Researcher: The target is a DUF86-containing protein from Desulfofervidus auxilii.

Target sequence: MILKERIIKERVKELKEVIENLKEISQLSQDEFVSSYKHYWLAERGLQLAAEILFDIGNHILAGYYKISAKDYEDILDKLKEMKVISPNLRNRLLGLGGFRNILVHEYLIIDRNKIYDELKTGLIDFEDFIKETISWLKKVK

Starting nanobody, numbered sequentially along the chain: QVQLVETGGGLVQPGGSLRLSCTASGFTFSDFNMTWYRQAPGKQRELVAVIYPDSTSKNYTDSVRGRFTISRDNTKNMVYLQMNSLKPEDTAVYYCNVRRHPSWGQGTQVTVSS

A model of the two together, with the target as the first chain:
Amino acid sequence: MILKERIIKERVKELKEVIENLKEISQLSQDEFVSSYKHYWLAERGLQLAAEILFDIGNHILAGYYKISAKDYEDILDKLKEMKVISPNLRNRLLGLGGFRNILVHEYLIIDRNKIYDELKTGLIDFEDFIKETISWLKKVK
Amino acid sequence: QVQLVETGGGLVQPGGSLRLSCTASGFTFSDFNMTWYRQAPGKQRELVAVIYPDSTSKNYTDSVRGRFTISRDNTKNMVYLQMNSLKPEDTAVYYCNVRRHPSWGQGTQVTVSS
């Protein structure tokens, strides 16, 4: 796989749009959020998309630039940290995201709306920082 | 399978202190962010504190910042919550949890009343 800067920029744009939509939902109180299927279904899908885009960007960088094959989602994060694409702090903040995405896709019966709400309130910054660090990396390797 | 056992709850007067403990098993403890949640009667379960694998990076909800301290011992698979200057509004069942993981323990009751 060859690194394509345009693919990274396109995915970053898509991730920004998803984050902005999730921020709108995050304006609800916790009680309003957990009682409205319109909101928690959108948040679940939005968080799934955000995680998938993050991992798509990470895998493209690893395979296309570093020629590294990651074994799973969490390995993508480890390899990105090892190659200094993302900081150790950001890698730590993103831990568990792969498992979380798998729950959203495969384990709908155990989705916890309060944990979805927590991601909206405290986790969106992790995605924003991933964007910032990815853009910074991209500028550095050009 | 993930197992989480919370202990250390009890009845305490306002201004008092408690130290909660959580024993975790069934996963590689040192690879995960650990959290404390709480649920007051009639309310949603809410995040209280997060601690990262490095044992020094931490975050707290505003209502407990400065009064509660989360800590962990990666060699014993333990998470702790030191709760100082307790207030009646801290009355809740407290749960430890693996961040972004669906498993819950039974929790431990904290009651703050005069």

Modeller: All structures and outcomes here are computed predictions, with no lab measurement behind them.

Researcher: In the binder's CDR3, Arg100 hydrogen-bonds to the backbone of target Arg93, Leu94 and Leu95, rests against Gly96, Phe100 and Glu119, and forms salt bridges with Glu119 and Asp126. Does Arg100 to His strengthen predicted binding?

Modeller: No, predicted binding weakens sharply, and the variant has no reliable pose. Histidine is shorter and mostly uncharged, so it probably cannot link that backbone to the two acids. The starting design remains the current lead.

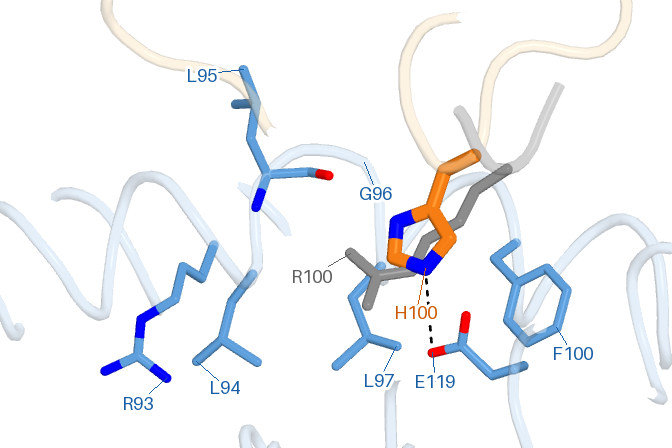
Arg100 to His near target Arg93, Leu95 and Glu119, with the old side chain gray, the new one orange and target residues blue. Throughout, dashed lines are the polar contacts of just the one model drawn; the text follows the consensus of the predictions, so the two can differ.

Researcher: Its neighbour Arg99 also pairs with target Glu119 and Asp126. What happens with Arg99 to His together with Arg100 to Ile?

Modeller: Binding probably deteriorates badly, and the binder cannot be placed with confidence. Both positive charges facing those acids are removed, a plausible cause, though the two mutations cannot be judged separately.

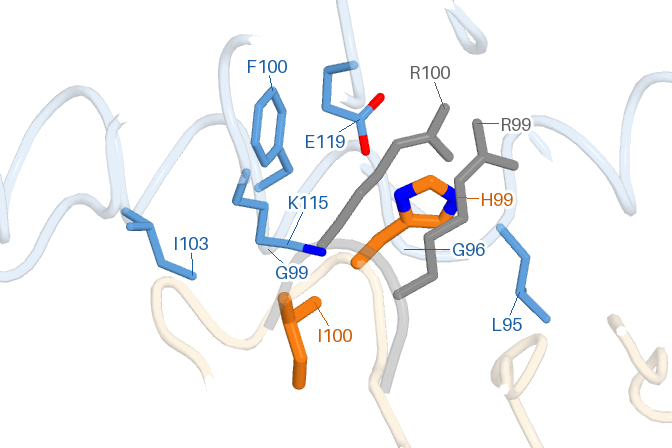
Arg99 to His and Arg100 to Ile, with target Leu95, Phe100 and Glu119.

Researcher: In CDR1, Asp31 grazes target Leu95 and Phe32 has no consistent contact. Would Asp31 to Asn with Phe32 to Arg be a step backward?

Modeller: No, a predicted step forward, and this variant becomes the current lead. Asn31 brushes target Arg91 and Leu95, Arg32 brushes Leu95 and Gly96, and the binder's framework Gln44 loses its hydrogen bond to target Asn114. Such faint contacts do not explain the gain. A more positive loop may suit the nearby target acids.

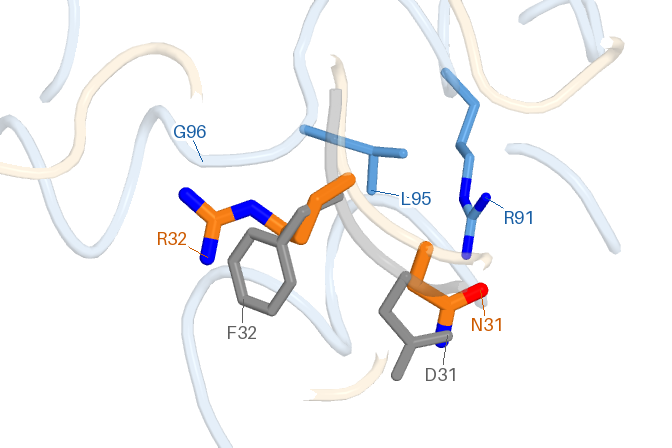
Asp31 to Asn and Phe32 to Arg, with target Arg91, Leu95 and Gly96.

Researcher: CDR2's Tyr52 lies against target Arg93, CDR3's Pro102 against Ile103 and Ile110, and Arg100 keeps its polar network. Do Tyr52 to His, Arg100 to Leu and Pro102 to Phe improve predicted binding?

Modeller: No, it falls far below the current lead. His52 still meets target Arg93, Leu100 packs against Gly96, Leu97, Phe100 and Glu119, and Phe102 reaches Phe100, Ile103, Ile111, Asp112 and Lys115. Packing apparently cannot replace Arg100's hydrogen bonds and salt bridges, although the other mutations may contribute.

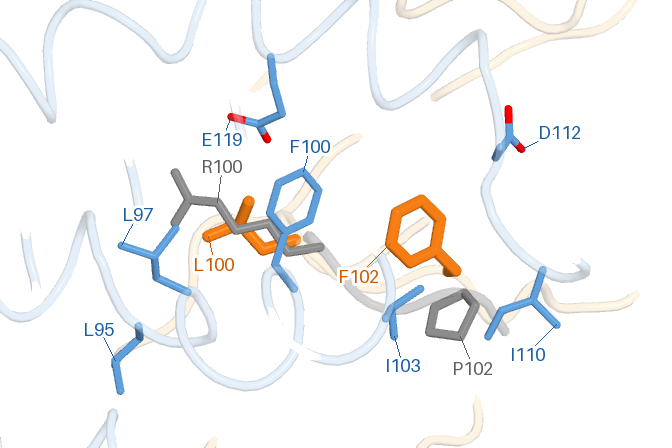
Arg100 to Leu and Pro102 to Phe, with target Leu97, Phe100, Ile103 and Glu119.

Researcher: Pro53 in CDR2 sits against target Asn92 and Leu95. What happens with Pro53 to Ser?

Modeller: Binding probably improves, so this becomes the current lead. Ser53 only skims those residues, while binder Gln44 regains its hydrogen bond to target Asn114. A more flexible loop may let the whole nanobody settle better, but the local contacts do not establish that.

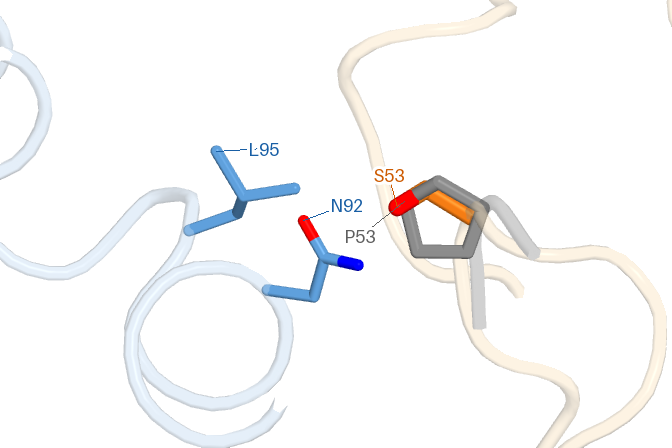
Pro53 to Ser beside target Asn92 and Leu95.

Researcher: Asn33 in CDR1 hydrogen-bonds to the backbone of target Asn92, and Pro102 still touches Ile103 and Ile110. Would Asn33 to Tyr with Pro102 to Val set the binder back?

Modeller: Yes, predicted binding worsens greatly, with no dependable pose. Tyrosine may be too bulky for that close backbone contact, and valine lacks the ring that may hold CDR3 in shape. Either could be responsible.

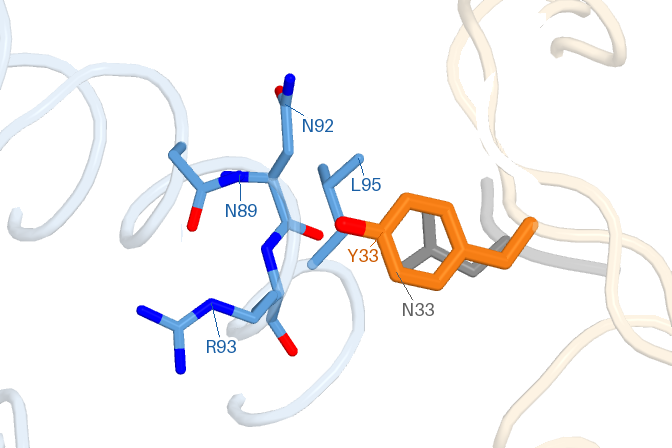
Asn33 to Tyr, with target Asn89, Asn92, Arg93 and Leu95.

Researcher: Tyr52 leans on target Arg93, and the backbone of CDR3's His101 hydrogen-bonds to target Lys115. Do Tyr52 to Gln and His101 to Tyr give stronger predicted binding?

Modeller: No, much weaker, and the docking becomes uncertain. Glutamine gives up an aromatic face suited to arginine, while a larger ring at 101 could disturb the loop. Neither explanation is isolated.

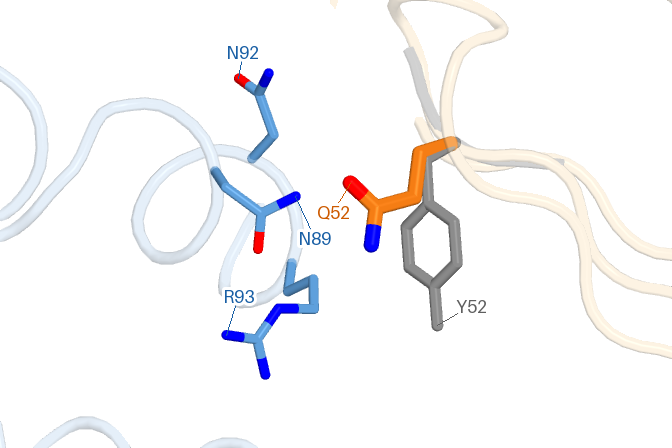
Tyr52 to Gln, with the variant overlaid on the earlier design's pose, near target Asn89, Asn92 and Arg93.

Researcher: In CDR3, Val98 and Ser103 lightly touch target Lys115. Arg99 now hydrogen-bonds to the backbone of target Arg93 and Thr122 and pairs with Asp126. What follows from Val98 to Glu, Arg99 to Trp and Ser103 to Thr?

Modeller: Binding probably deteriorates severely, and no trustworthy pose emerges. Losing a positive charge and adding a negative one is likely a poor match for the target's acids, and tryptophan's bulk may add to the problem.

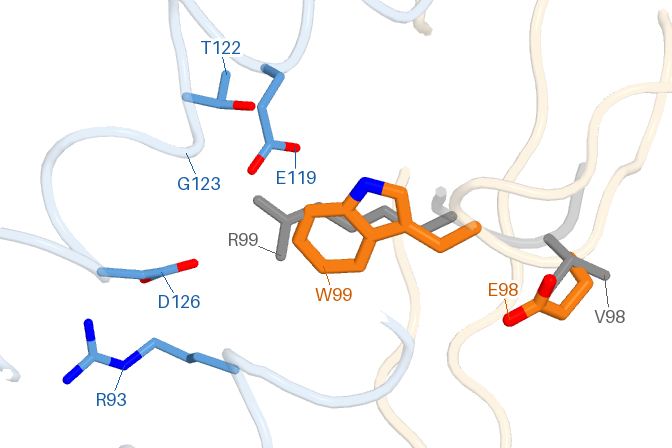
Val98 to Glu and Arg99 to Trp, with target Arg93, Glu119, Thr122 and Asp126.

Researcher: Asn97 in CDR3 hydrogen-bonds to target Lys115, and both CDR3 arginines grip target backbone and acids. Would Asn97 to Gln, Arg99 to Lys and Arg100 to Lys be a step backward?

Modeller: Yes, a large predicted one, leaving the pose unresolved. The charge is preserved, so charge alone seems insufficient. Lysine lacks arginine's flat, branched tip, which can bond to several partners at once. The longer Gln97 could also matter.

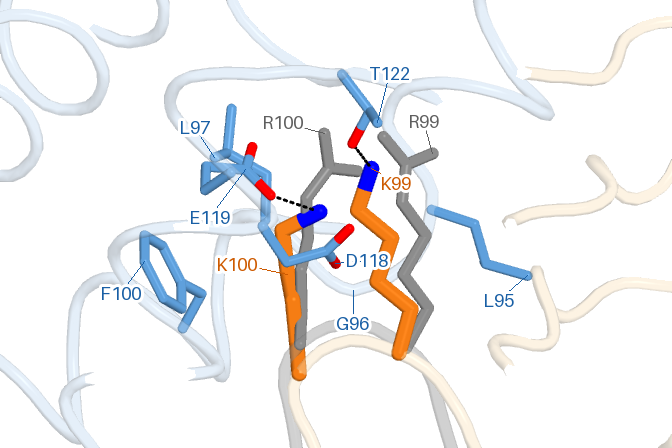
Arg99 to Lys and Arg100 to Lys, with target Leu95, Phe100, Glu119 and Thr122.

Researcher: Asn33 bonds to target Asn92, and Arg99 to Arg93, Thr122 and Asp126. Do Asn33 to Gln and Arg99 to Leu raise predicted binding?

Modeller: No, it drops steeply, without a credible pose. Leucine cannot form a salt bridge, and glutamine's extra length may misplace the amide, so both are suspects.

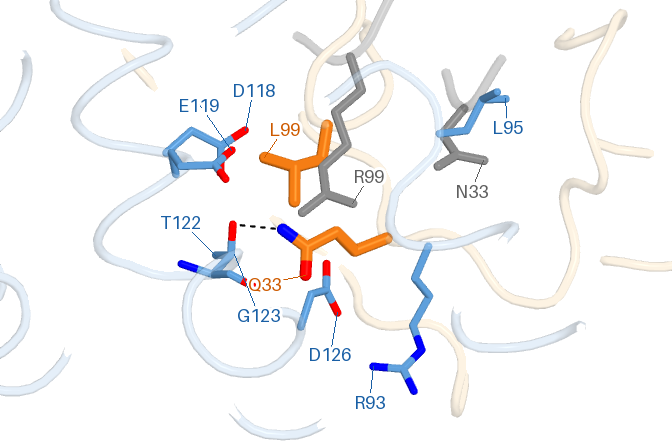
Asn33 to Gln and Arg99 to Leu, with target Arg93, Leu95, Thr122 and Asp126.

Researcher: Ser57 in CDR2 just reaches target Asn89. What does Ser57 to Asp do?

Modeller: Binding probably stays level. Asp57 gains a hydrogen bond to Asn89, but at the interface's edge that may merely replace one with water. The current lead keeps serine.

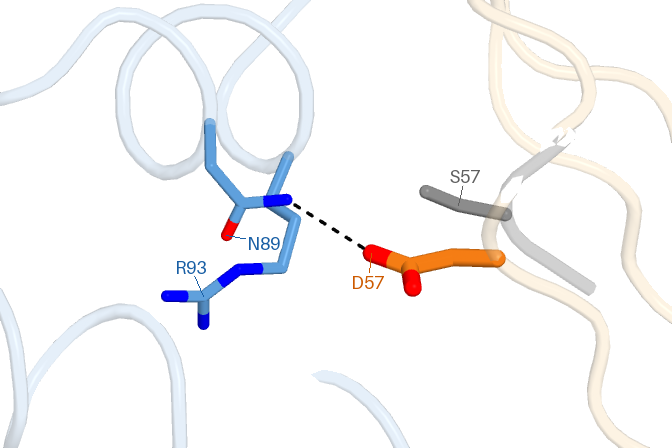
Ser57 to Asp near target Asn89 and Arg93.

Researcher: Asp54, also in CDR2, has a glancing contact with target Asn92. Would Asp54 to Ser be a setback?

Modeller: No, the prediction is more like standing still. Ser54 touches Asn92 just as lightly, and binder Ser53 gains a hydrogen bond to it. The acid seems dispensable, but the mutation is not carried forward.

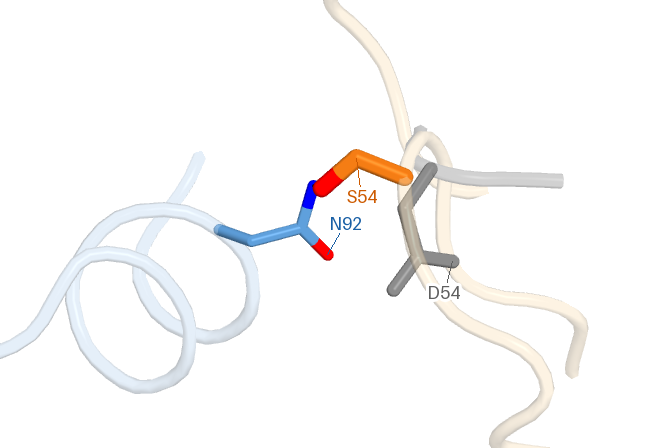
Asp54 to Ser beside target Asn92.

Researcher: Asn31 skims target Leu95, CDR2's Thr56 has no lasting contact, and Asn97 bonds to target Lys115. Do Asn31 to Arg, Thr56 to Ile and Asn97 to Ser beat the current lead?

Modeller: Yes, stronger binding is predicted, and all three are carried forward. Arg31 forms a salt bridge with target Asp78, despite sitting near the like-charged Arg91. Ile56 makes no regular contact, and Ser97 keeps the Lys115 bond. Elsewhere, binder Pro102 meets target Ile111 and Ser103's backbone bonds to Lys115, while Arg99 loses its bond to Thr122. The new salt bridge is a plausible contributor, but no variant isolates it.

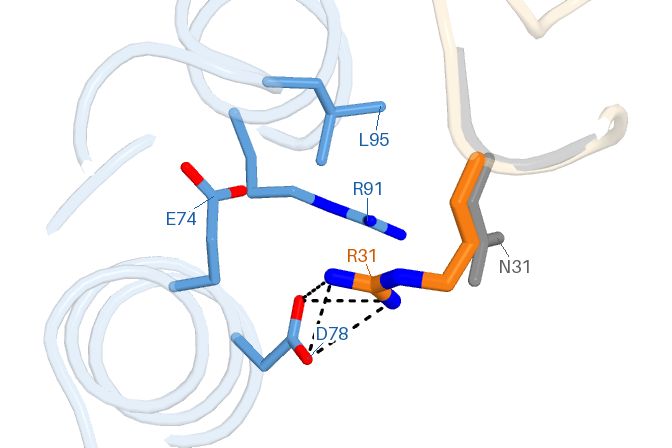
Asn31 to Arg, with target Glu74, Asp78, Arg91 and Leu95.

Researcher: In this lead, Arg100 still links the backbone of target Arg93 and Leu95 with Glu119 and Asp126. What happens with Arg100 to Thr?

Modeller: Binding probably deteriorates drastically, and the pose is no longer well defined. Short, neutral threonine presumably cannot span those partners, and the gains elsewhere do not compensate.

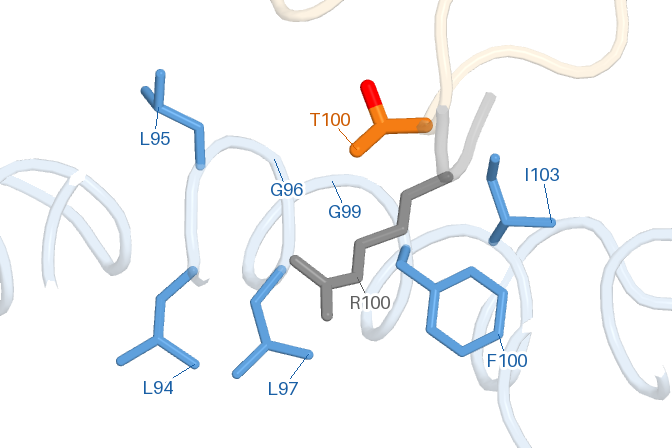
Arg100 to Thr, with target Leu95, Gly96 and Phe100.

Researcher: Ser57 grazes target Asn89, Arg99 holds Arg93's backbone and Asp126, and Pro102 rests on Ile103 and Ile111. Would Ser57 to Asn, Arg99 to Ile and Pro102 to Glu be a step backward?

Modeller: Yes, predicted binding worsens greatly. Asn57 still only grazes Asn89, Ile99 has no stable contact, Glu102 lies against target Ile103 and Ile110, and binder Gln44 loses its bond to Asn114. The missing salt bridge and a charge placed on a hydrophobic patch are both likely costs.

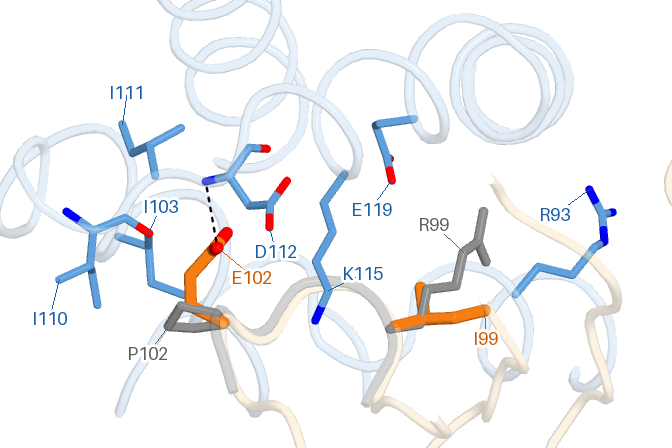
Arg99 to Ile and Pro102 to Glu, with target Arg93, Ile103, Ile110 and Glu119.

Researcher: Val98 makes only slight contact with target Lys115. Does Val98 to Thr strengthen predicted binding?

Modeller: No, it plainly weakens, so valine stays. Thr98's backbone bonds to target Lys115, binder Tyr37 packs against that lysine, and Arg99 bonds to Thr122. However, Gln44 loses its bond to target Asn114, Arg99 its bond to Arg93's backbone, and Pro102 its contact with Ile111. These scattered shifts suggest that valine helps position CDR3.

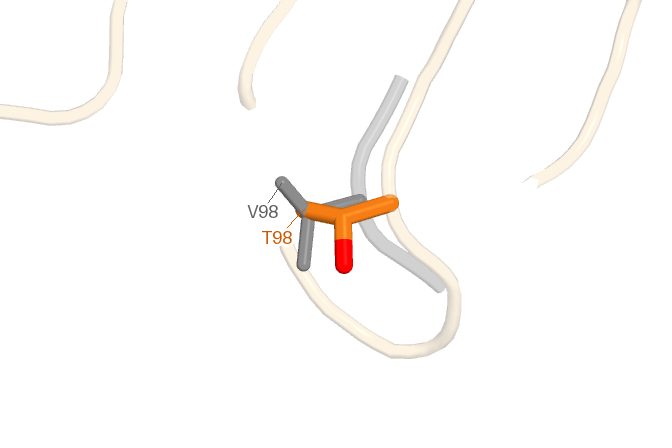
Close-up of Val98 to Thr, with no target residue near enough to be drawn.

Researcher: Which design is best overall?

Modeller: The one carrying Asp31 to Arg, Phe32 to Arg, Pro53 to Ser, Thr56 to Ile and Asn97 to Ser. Its predicted binding is far better than the start's, with a confidently modelled interface.

Final sequence: QVQLVETGGGLVQPGGSLRLSCTASGFTFSRRNMTWYRQAPGKQRELVAVIYSDSISKNYTDSVRGRFTISRDNTKNMVYLQMNSLKPEDTAVYYCSVRRHPSWGQGTQVTVSS

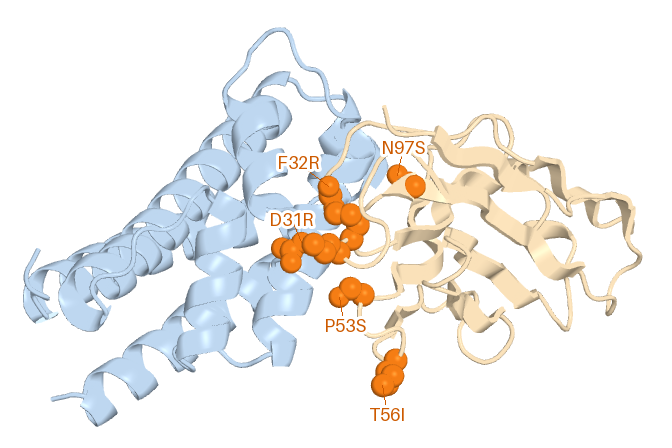
The whole final complex, with the target pale blue, the binder pale orange and side chains that differ from the start as orange spheres.

Researcher: What does this target want from a binder?

Modeller: Above all, the predictions favor arginine at binder position 100, joining the target's backbone around Arg93 and Leu95 to Glu119 and Asp126. They also favor Arg99 facing Asp126, though it was only replaced alongside other mutations. The same caveat applies to a compact amide at 33, tyrosine at 52 against target Arg93, and proline at 102 on the target's isoleucines.

Single mutations support valine over threonine at 98 and serine over proline at 53. Arginines at 31 and 32 and serine at 97 belong to favorable combinations, while 54 and 57 tolerate the small polar swaps tried alone. The binder's framework residues Tyr37, Gln44, Arg45, Leu47 and Trp104 also meet the target, around Gln30, Val34 and Asp112 to Asp118, but were never varied.

The predictions argue against replacing the CDR3 arginines, even with lysines, against adding acids to that loop, and against assuming that an extra hydrogen bond or more packing makes a better design.